The target is a SnoaL-like domain protein from Actinomycetes, and the binder is a nanobody. Residues are numbered sequentially along each chain.

Target sequence: MEDRNSVVEMYFRAWGERDSSLLRGILHPDVDVVGPLGVIRGSDEYVQALGHISSITRKIDVIKRWNDGGDVLTWFDLYHTYGDEGSPVANWVHVENGLINRVRITFDAHAVFGKE

Starting nanobody: QVQLVESGGGSVQAGGSLRLSCAASGNTSSLYFMGWFRQGPGKEREGVASILARRGATYYTDSVKGRFTISQDNAKNTIYLQMNSLKPEDTAMYFCAGMPRLRWLPLKPENYAYWGRGTQVTVSS

The two are predicted to dock like this:
């Protein structure tokens, strides 16, 4: 059984259920996160950051997942509480020794958070 | 480019209420968040509450949840902080701030580029 898929499933479950304890348990303490909202270093900050995103997440609709070695890419539609349309997100994590140590995320931040 | 002016500070007994206002002018359409921060005696500046402009999502530090409410009036480019059940530990200089570049953590002072001069809130026991 591939531990990487279980860890990634727990990651998205923690996001959807707003379970910060579960999330902290699968993150490496020095996890490195990069995306359109900037850089986060460390599990304490990322738990806070994802907590804020979880608070505006209505639904996560996973479309497809790929894996190669320790890397897992998840393509999903993110529905946040402000609107009806889903926004496509690509989320790339690296799993090592049962812990996520790297997250790379891409999406259109203006489409998700709005602008002028 | 953005000016922020706070008002509404003052002295109040513990258990009392105050309402702070922050009027924004200039290129205010560039802001993703506006927020309230505070700095107490001998302490670092900390986030209190922030609001996602245009969409109204709100975020609060734990110590003020249920007591403080951030709100906005987009027609006046103004945000407010309603502060109820005030405690002596809420005594601080309160600052309005604006975030022109969207960042992960809406209560982190380092993510804000525009700052007001602050308004003093003093809560006596």
């Amino acid at each position: 059984m591939e531990d990487r898929n279980s860890v990634v499933e727990m990651y998205f479950r923690a996001w959807g259920e707003r379970d910060s304890s579960l999330l902290r348990g699968i993150l490496h303490p020095d996890v490195d996160v990069v995306g359109p909202l900037g850089v986060i270093r460390g599990s304490d900050e990322y738990v806070q950051a994802l907590g804020h995103i979880s608070s505006i997440t209505r639904k996560i609709d996973v479309i497809k997942r790929w894996n190669d070695g320790g890397d897992v890419l998840t393509w999903f539609d993110l529905y946040h509480t402000y609107g009806d349309e889903g926004s496509p997100v690509a989320n790339w994590v690296h799993v090592e020794n049962g812990l996520i140590n790297r997250v790379r995320i891409t999406f259109d931040a203006h489409a998700v958070f709005g602008k002028e | 480019q953005v000016q922020l002016v706070e008002s509404g500070g003052g002295s109040v007994q513990a258990g009392g209420s105050l309402r702070l206002s922050c009027a924004a002018s200039g290129n205010t359409s560039s802001l993703y968040f506006m927020g309230w921060f505070r700095q107490g005696p001998g302490k670092e500046r900390e986030g209190v509450a922030s609001i996602l402009a245009r969409r109204g999502a709100t975020y609060y530090t734990d110590s003020v949840k249920g007591r403080f409410t951030i709100s906005q009036d987009n027609a006046k480019n103004t945000i407010y902080l309603q502060m109820n059940s005030l405690k002596p530990e809420d005594t601080a200089m309160y600052f309005c701030a604006g975030m022109p570049r969207l960042r992960w953590l809406p209560l982190k002072p380092e993510n804000y580029a525009y700052w007001g001069r602050g308004t003093q809130v003093t809560v006596s026991s």

Every structure and every binding effect described here was computed, not measured in a lab.

## Round 1: R54→A

R54 sits in CDR2, the nanobody's second binding loop. In the starting design its long, positively charged side chain lay against the target's E116. This mutation cut it back to a single methyl group.

With R54→A in place, the binder appeared to outbind the running best, by a plain margin, so A54 joined the baseline. A54 rested on the target's G114 and K115 instead, and the neighboring L52 gained contact with F113. A small, neutral side chain probably suits this spot beside a lysine better than a bulky, positive one.

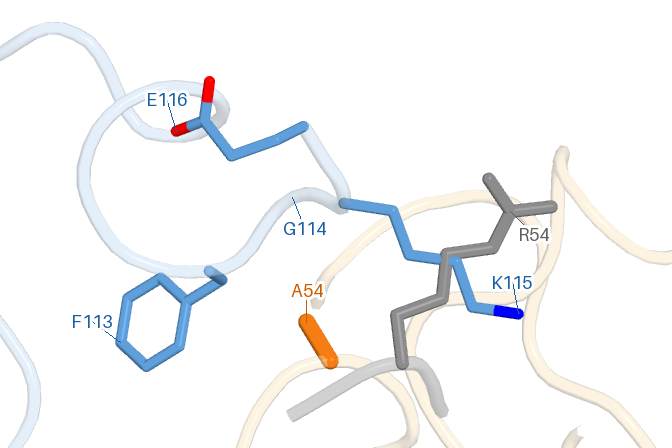
Close-up of R54→A, with the old side chain in gray, the new one in orange and the target's F113, G114, K115 and E116 in blue. The close-ups each come from a single predicted structure, whose polar contacts are dashed; the text counts only contacts that most of the models share.

## Round 2: L52→Y

L52, also in CDR2, was now packed on F113, at the end of a target helix. The mutation swapped this greasy, medium-sized side chain for a larger aromatic one carrying a hydroxyl.

L52→Y left the binder a much weaker one, by prediction, and the baseline kept its leucine. The model could not place the tyrosine with any confidence, so there are no new contacts to read. Extra bulk is one possible cause, but this round can't confirm it.

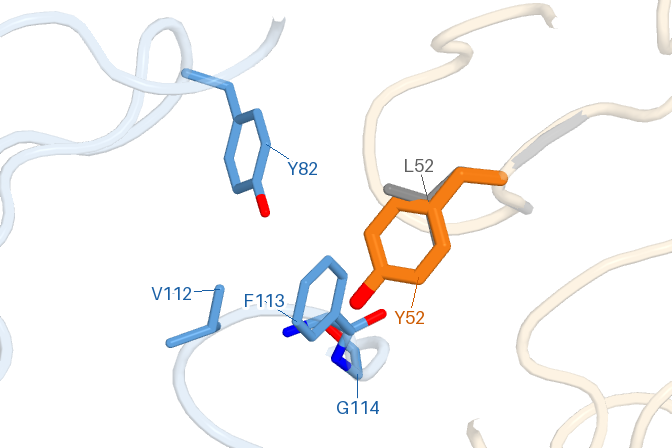
Close-up of L52→Y, laid onto the earlier design's pose, near the target's Y82, V112, F113 and G114.

## Round 3: L52→G

The same leucine, still against F113, was changed in the opposite direction. Glycine has no side chain at all, so whatever L52 offered the target's phenylalanine was removed.

The binder was altered by L52→G, and its predicted grip on the target was greatly loosened. L52 stayed. Once more, the model gave no trustworthy placement to interpret. The likely reason is the loss of a hydrophobic side chain beside F113, perhaps along with the added flexibility glycine brings to a loop.

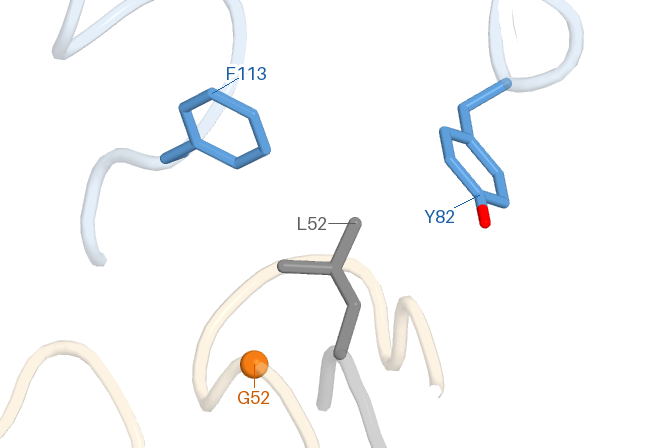
Close-up of L52→G, with the target's Y82 and F113.

## Round 4: Y59→W

Y59, in CDR2, lay on the target's H52, with hydrogen bonds to that residue's backbone and to S55. Both belong to a target helix. Tryptophan is also aromatic and able to hydrogen bond, but larger.

Y59→W in the binder was expected to raise affinity for the target, again plainly, and W59 entered the baseline. It kept everything Y59 had and added contact with I56. Nearby, R55 gained hydrogen bonds to the backbone of A111 and G114, and L52 reached Y82, while L105 let go of I40. The larger aromatic surface probably helped by covering more of the helix.

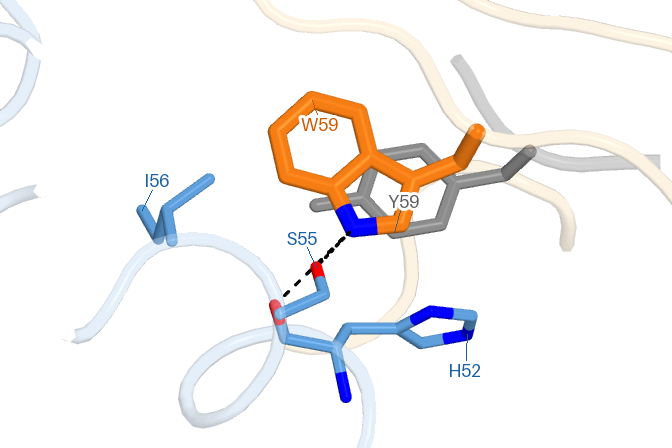
Close-up of Y59→W, with the target's H52, S55 and I56.

## Round 5: L102→P

L102 is in CDR3, the longest binding loop, where it packed between the target's L37 and F113. Proline is also nonpolar, but its ring restricts the backbone.

Introducing L102→P into the binder raised its predicted affinity for the target by a plain step, and P102 was carried forward. The proline touched the same two residues. Elsewhere, Y32 gained a hydrogen bond to H110 and contact with G114, and F33 came to rest on F113. A stiffer loop that still presents a nonpolar surface may be the reason.

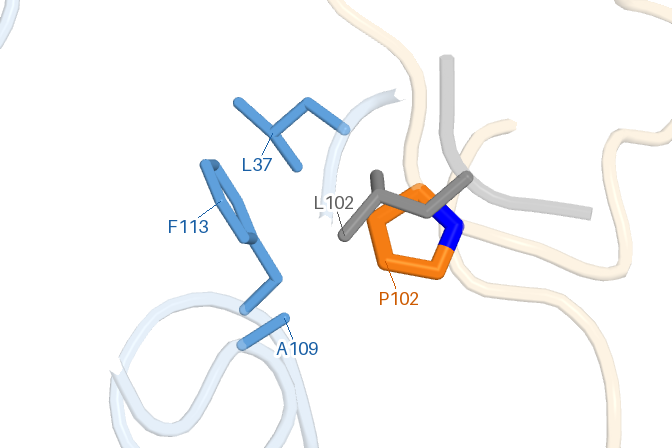
Close-up of L102→P, with the target's L37, A109 and F113.

## Round 6: T58→P

T58 sits in CDR2 beside W59, but had no steady contact with the target itself. The mutation placed a proline there.

With T58→P in place, the binder appeared to underperform the running best, so T58 was kept. P58 made no steady contact either, yet two neighbors lost hydrogen bonds: R55 to the backbone of A111, and W59 to the backbone of H52. Proline's restricted backbone may have disturbed the loop that holds them.

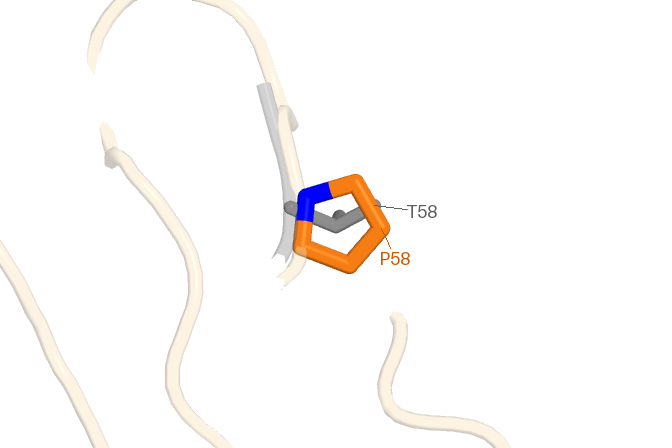
Close-up of T58→P, where no target residue is close enough to be drawn.

## Round 7: P102→D

Back in CDR3, P102 was nestled against L37 and F113. Aspartate exchanged its nonpolar ring for a negative charge.

P102→D left the binder a far weaker one in the predictions, and the proline remained. D102 still touched F113 but lost L37. Y32 dropped both its hydrogen bond to H110 and its contact with G114, and A54 left K115, though R55 gained contact with G114. A charge is probably costly to bury between a leucine and a phenylalanine.

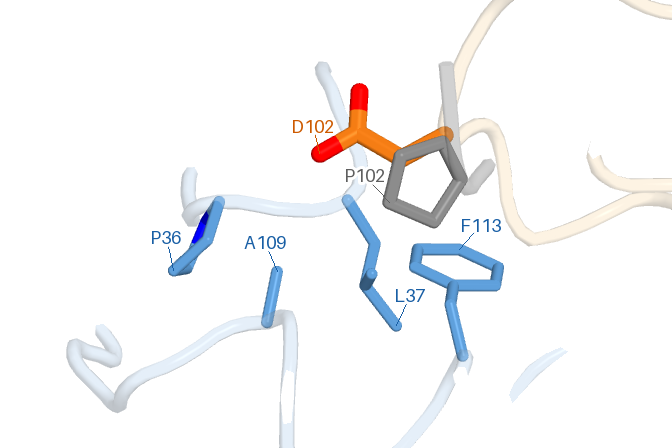
Close-up of P102→D, with the target's P36, L37, A109 and F113.

## Round 8: W104→L

W104, in CDR3, had the widest reach of any binder residue. It packed on V33, L37, G38, I40, Y46, A49, I53 and I105, with hydrogen bonds to the backbone of L37 and G38. Leucine is nonpolar too, but much smaller and not aromatic.

The binder was altered by W104→L, and its grip on the target was, by prediction, severely loosened. The tryptophan stayed. L104 kept only L37, I40, A49 and I53, and its backbone formed a hydrogen bond to H52. The leucine is probably too small to fill a pocket that tryptophan occupied.

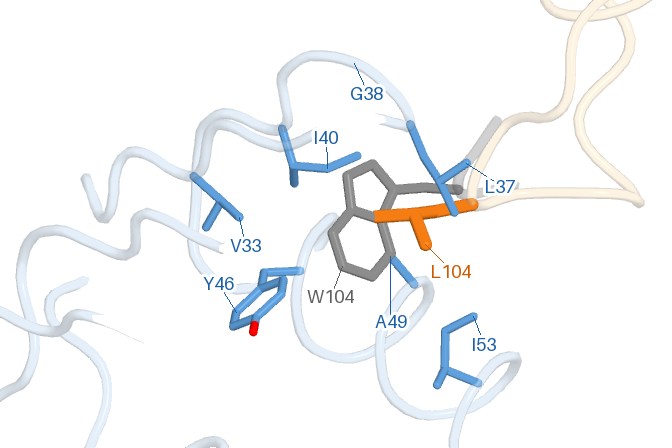
Close-up of W104→L, with the target's V33, L37, G38, I40, Y46, A49 and I53.

## Round 9: R103→K

R103, next to that tryptophan, only grazed the target's P36 and L37. Lysine keeps the positive charge on a differently shaped side chain.

R103→K in the binder was expected to leave affinity for the target intact, and the baseline did not change. K103 had just a glancing contact with L37. A side chain so lightly engaged probably has little to lose.

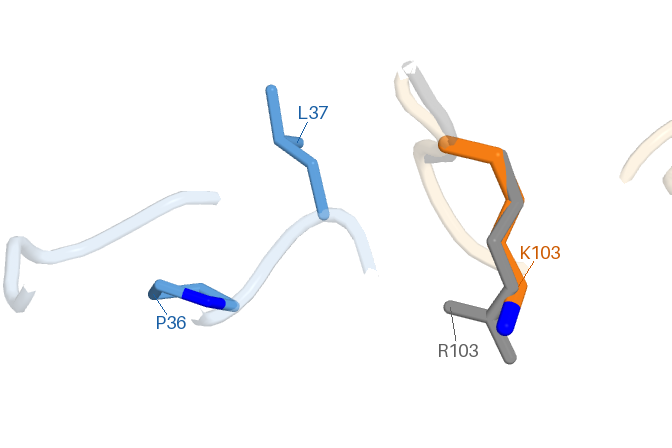
Close-up of R103→K, with the target's P36 and L37.

## Round 10: R103→I

The same arginine was then replaced by isoleucine, which removes the charge altogether and offers a greasy, branched side chain.

Introducing R103→I into the binder kept its predicted affinity for the target about where it was, and R103 stayed in the baseline. I103 grazed L37. P102 picked up contact with A109, while W104 lost V33 and its backbone hydrogen bond with L37. Charge at position 103 therefore seems to matter little.

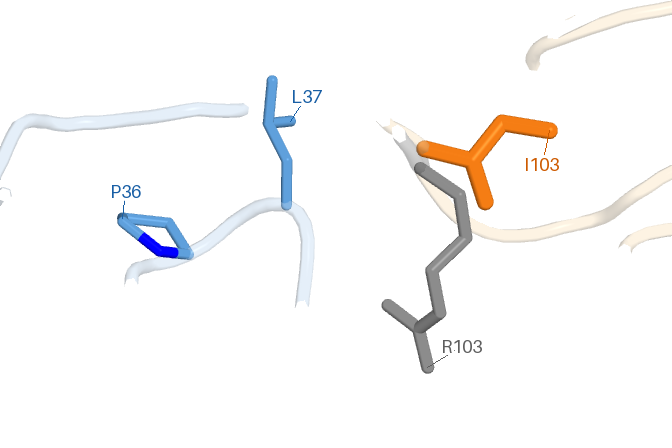
Close-up of R103→I, with the target's P36 and L37.

## Round 11: S29→Q

S29, in CDR1, made only slight contact with the target's K115. Glutamine is longer and carries a polar amide.

With S29→Q in place, the binder appeared to match the running best, and S29 was retained. Q29 did form a hydrogen bond to K115. That bond perhaps brought little because both partners can also bond with water.

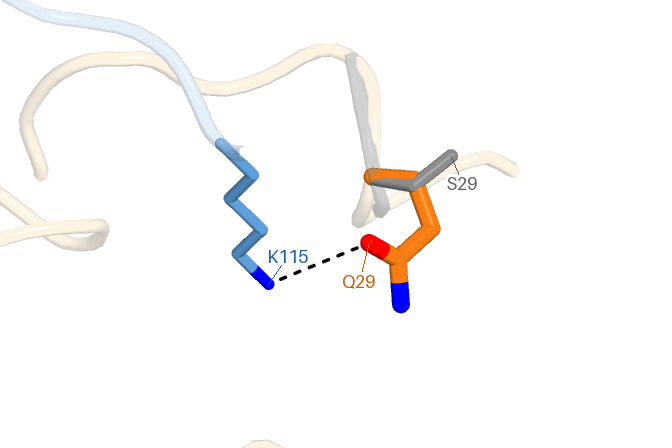
Close-up of S29→Q, with the target's K115.

## Round 12: K108→R

K108, in CDR3, had a salt bridge with E45 in the starting design, but no steady target contact in the current baseline. Arginine keeps the positive charge and has more ways to hydrogen bond.

K108→R left the binder an equally good one, as far as the predictions can tell, and K108 stayed. R108 formed a salt bridge with E45 and a hydrogen bond to Q48. The contacts alone would suggest a gain, so they don't explain the result.

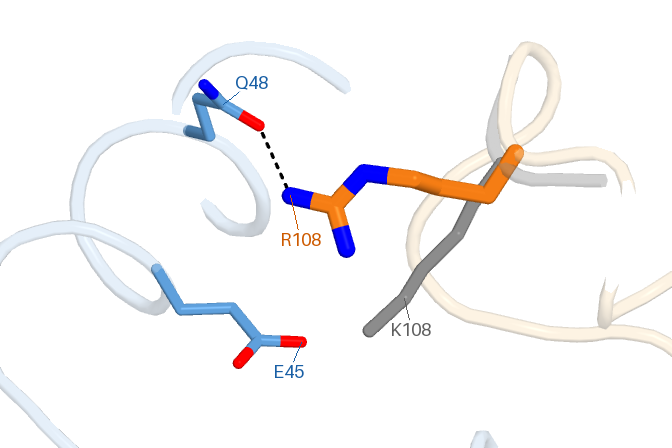
Close-up of K108→R, with the target's E45 and Q48.

## Round 13: P102→I

P102 came up again, still packed on L37 and F113. Isoleucine is nonpolar but has no ring tying up the backbone.

The binder was altered by P102→I, and its predicted grip on the target was loosened, so the proline held its place. I102 touched the same two residues, but F33 lost F113 and W104 lost V33. Greasiness alone evidently isn't enough here, and proline's stiffness may be part of what counts.

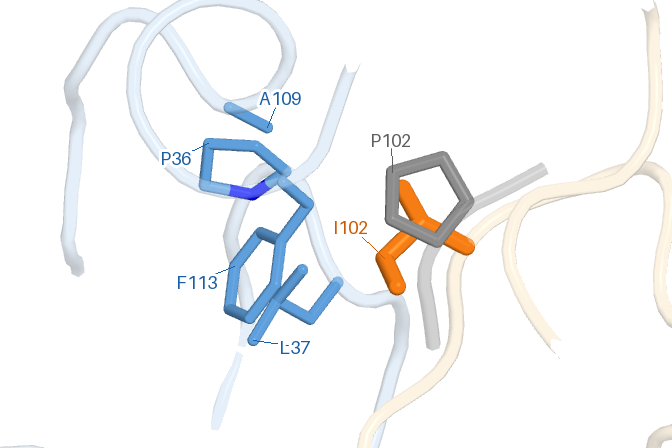
Close-up of P102→I, with the target's P36, L37, A109 and F113.

## Round 14: P102→S

Serine offered the same position a small, polar side chain in place of the proline resting on L37 and F113.

P102→S in the binder was expected to lower affinity for the target, and P102 was kept. S102 held on to F113 but lost L37. A small, polar group probably makes a poor partner for these two hydrophobic residues.

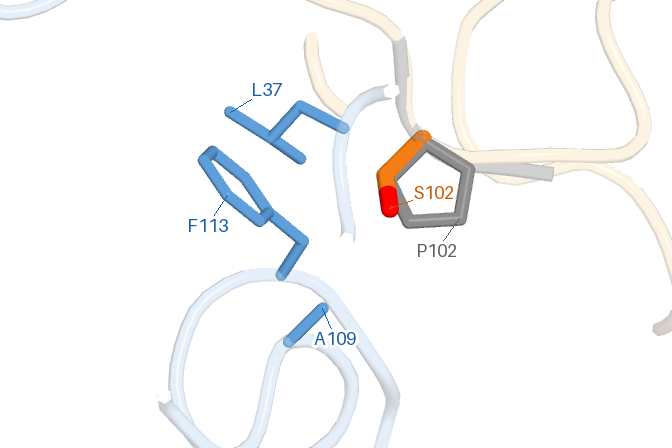
Close-up of P102→S, with the target's L37, A109 and F113.

## Round 15: F33→Y

F33, in CDR1, packed on the target's F113. Tyrosine is nearly the same side chain with a hydroxyl added.

Introducing F33→Y into the binder kept its predicted affinity for the target roughly level, and F33 stayed. Y33 only brushed F113, and W104 lost V33. W59 exchanged its hydrogen bond to the backbone of H52 for one to that residue's side chain. Keeping the aromatic ring may be why so little changed.

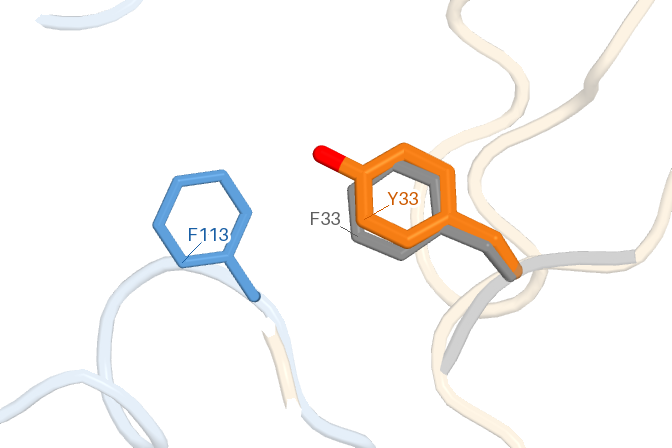
Close-up of F33→Y, with the target's F113.

## Round 16: L52→Y

This mutation returned on a changed background, with W59 and P102 now in place. L52 packed on both Y82 and F113.

With L52→Y in place, the binder again appeared to underperform the running best by a wide margin, and the leucine stayed. This time the tyrosine could be placed. It touched Y82 and F113 and even gained hydrogen bonds to the backbone of V112 and F113. However, A54 lost G114, R55 lost the backbone of A111, and W59 lost the backbone of H52. The larger side chain may have crowded its neighbors.

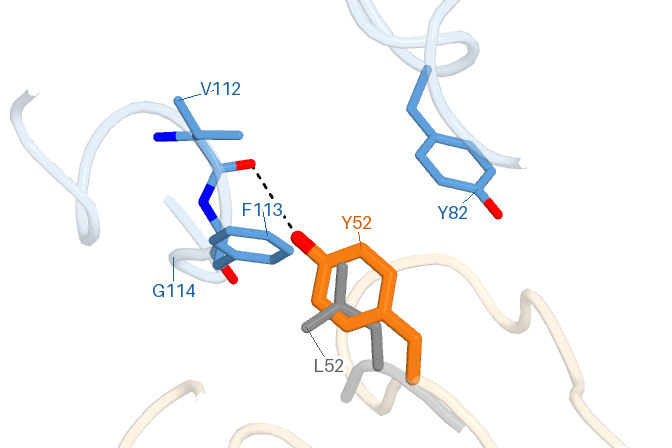
Close-up of L52→Y on the later baseline, with the target's Y82, V112, F113 and G114.

## Round 17: R55→S

R55, in CDR2, packed on Y82 and hydrogen bonded to the backbone of A111 and G114. Serine is short and uncharged.

R55→S left the binder an equally good one by prediction, and the baseline stood. S55 kept Y82 but lost both hydrogen bonds. A54 also lost G114, and W59 lost its bond to the target's S55 while shifting from the backbone of H52 to its side chain. Y32 gained contact with H110. The contacts don't clearly show why the balance held.

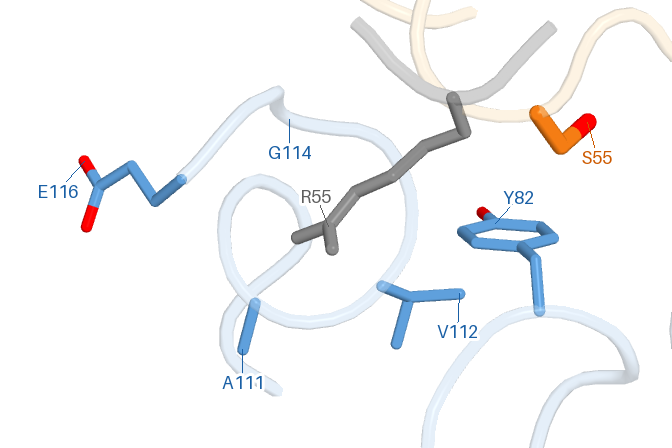
Close-up of R55→S, with the target's Y82, A111, V112, G114 and E116.

## The final design

The best design carries R54→A/Y59→W/L102→P and is predicted to bind far better than the starting nanobody.

Final nanobody: QVQLVESGGGSVQAGGSLRLSCAASGNTSSLYFMGWFRQGPGKEREGVASILAARGATWYTDSVKGRFTISQDNAKNTIYLQMNSLKPEDTAMYFCAGMPRPRWLPLKPENYAYWGRGTQVTVSS

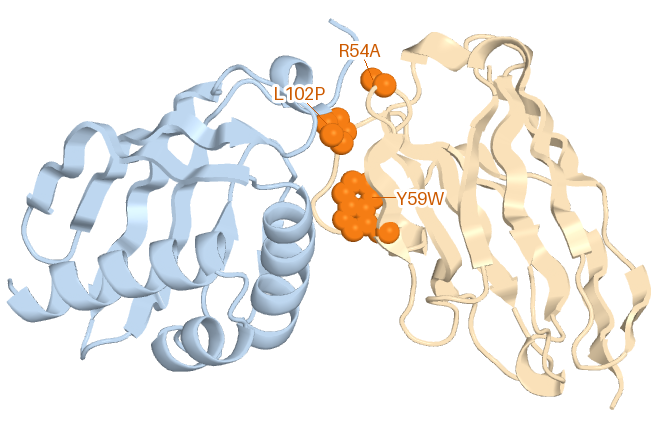
The whole final complex, with the target in pale blue, the binder in pale orange and the side chains that differ from the start as orange spheres.

## What this target wants from a binder

The predictions favor a mostly hydrophobic interface. W104 looks like its anchor, spread over a greasy patch running from V33 to I105, and leucine was a poor substitute. Position 59 favors a large aromatic that can also hydrogen bond, set against the helix at H52, S55 and I56.

Position 52 favors leucine beside Y82 and F113: both glycine and tyrosine fared far worse. Position 102 favors proline against L37 and F113. Charged aspartate did worst there, but serine, isoleucine and the original leucine also trailed, so a nonpolar side chain alone doesn't suffice. Position 54 favors alanine over arginine near G114 and K115, though no other residue was tried.

Proline is best avoided at position 58, even though that residue doesn't touch the target. Positions 29, 33, 55, 103 and 108 tolerated the changes tried, which makes them reasonable places to adjust other properties. New polar contacts at 29, 52 and 108 brought no predicted gain, so an added hydrogen bond or salt bridge is no guarantee of tighter binding here.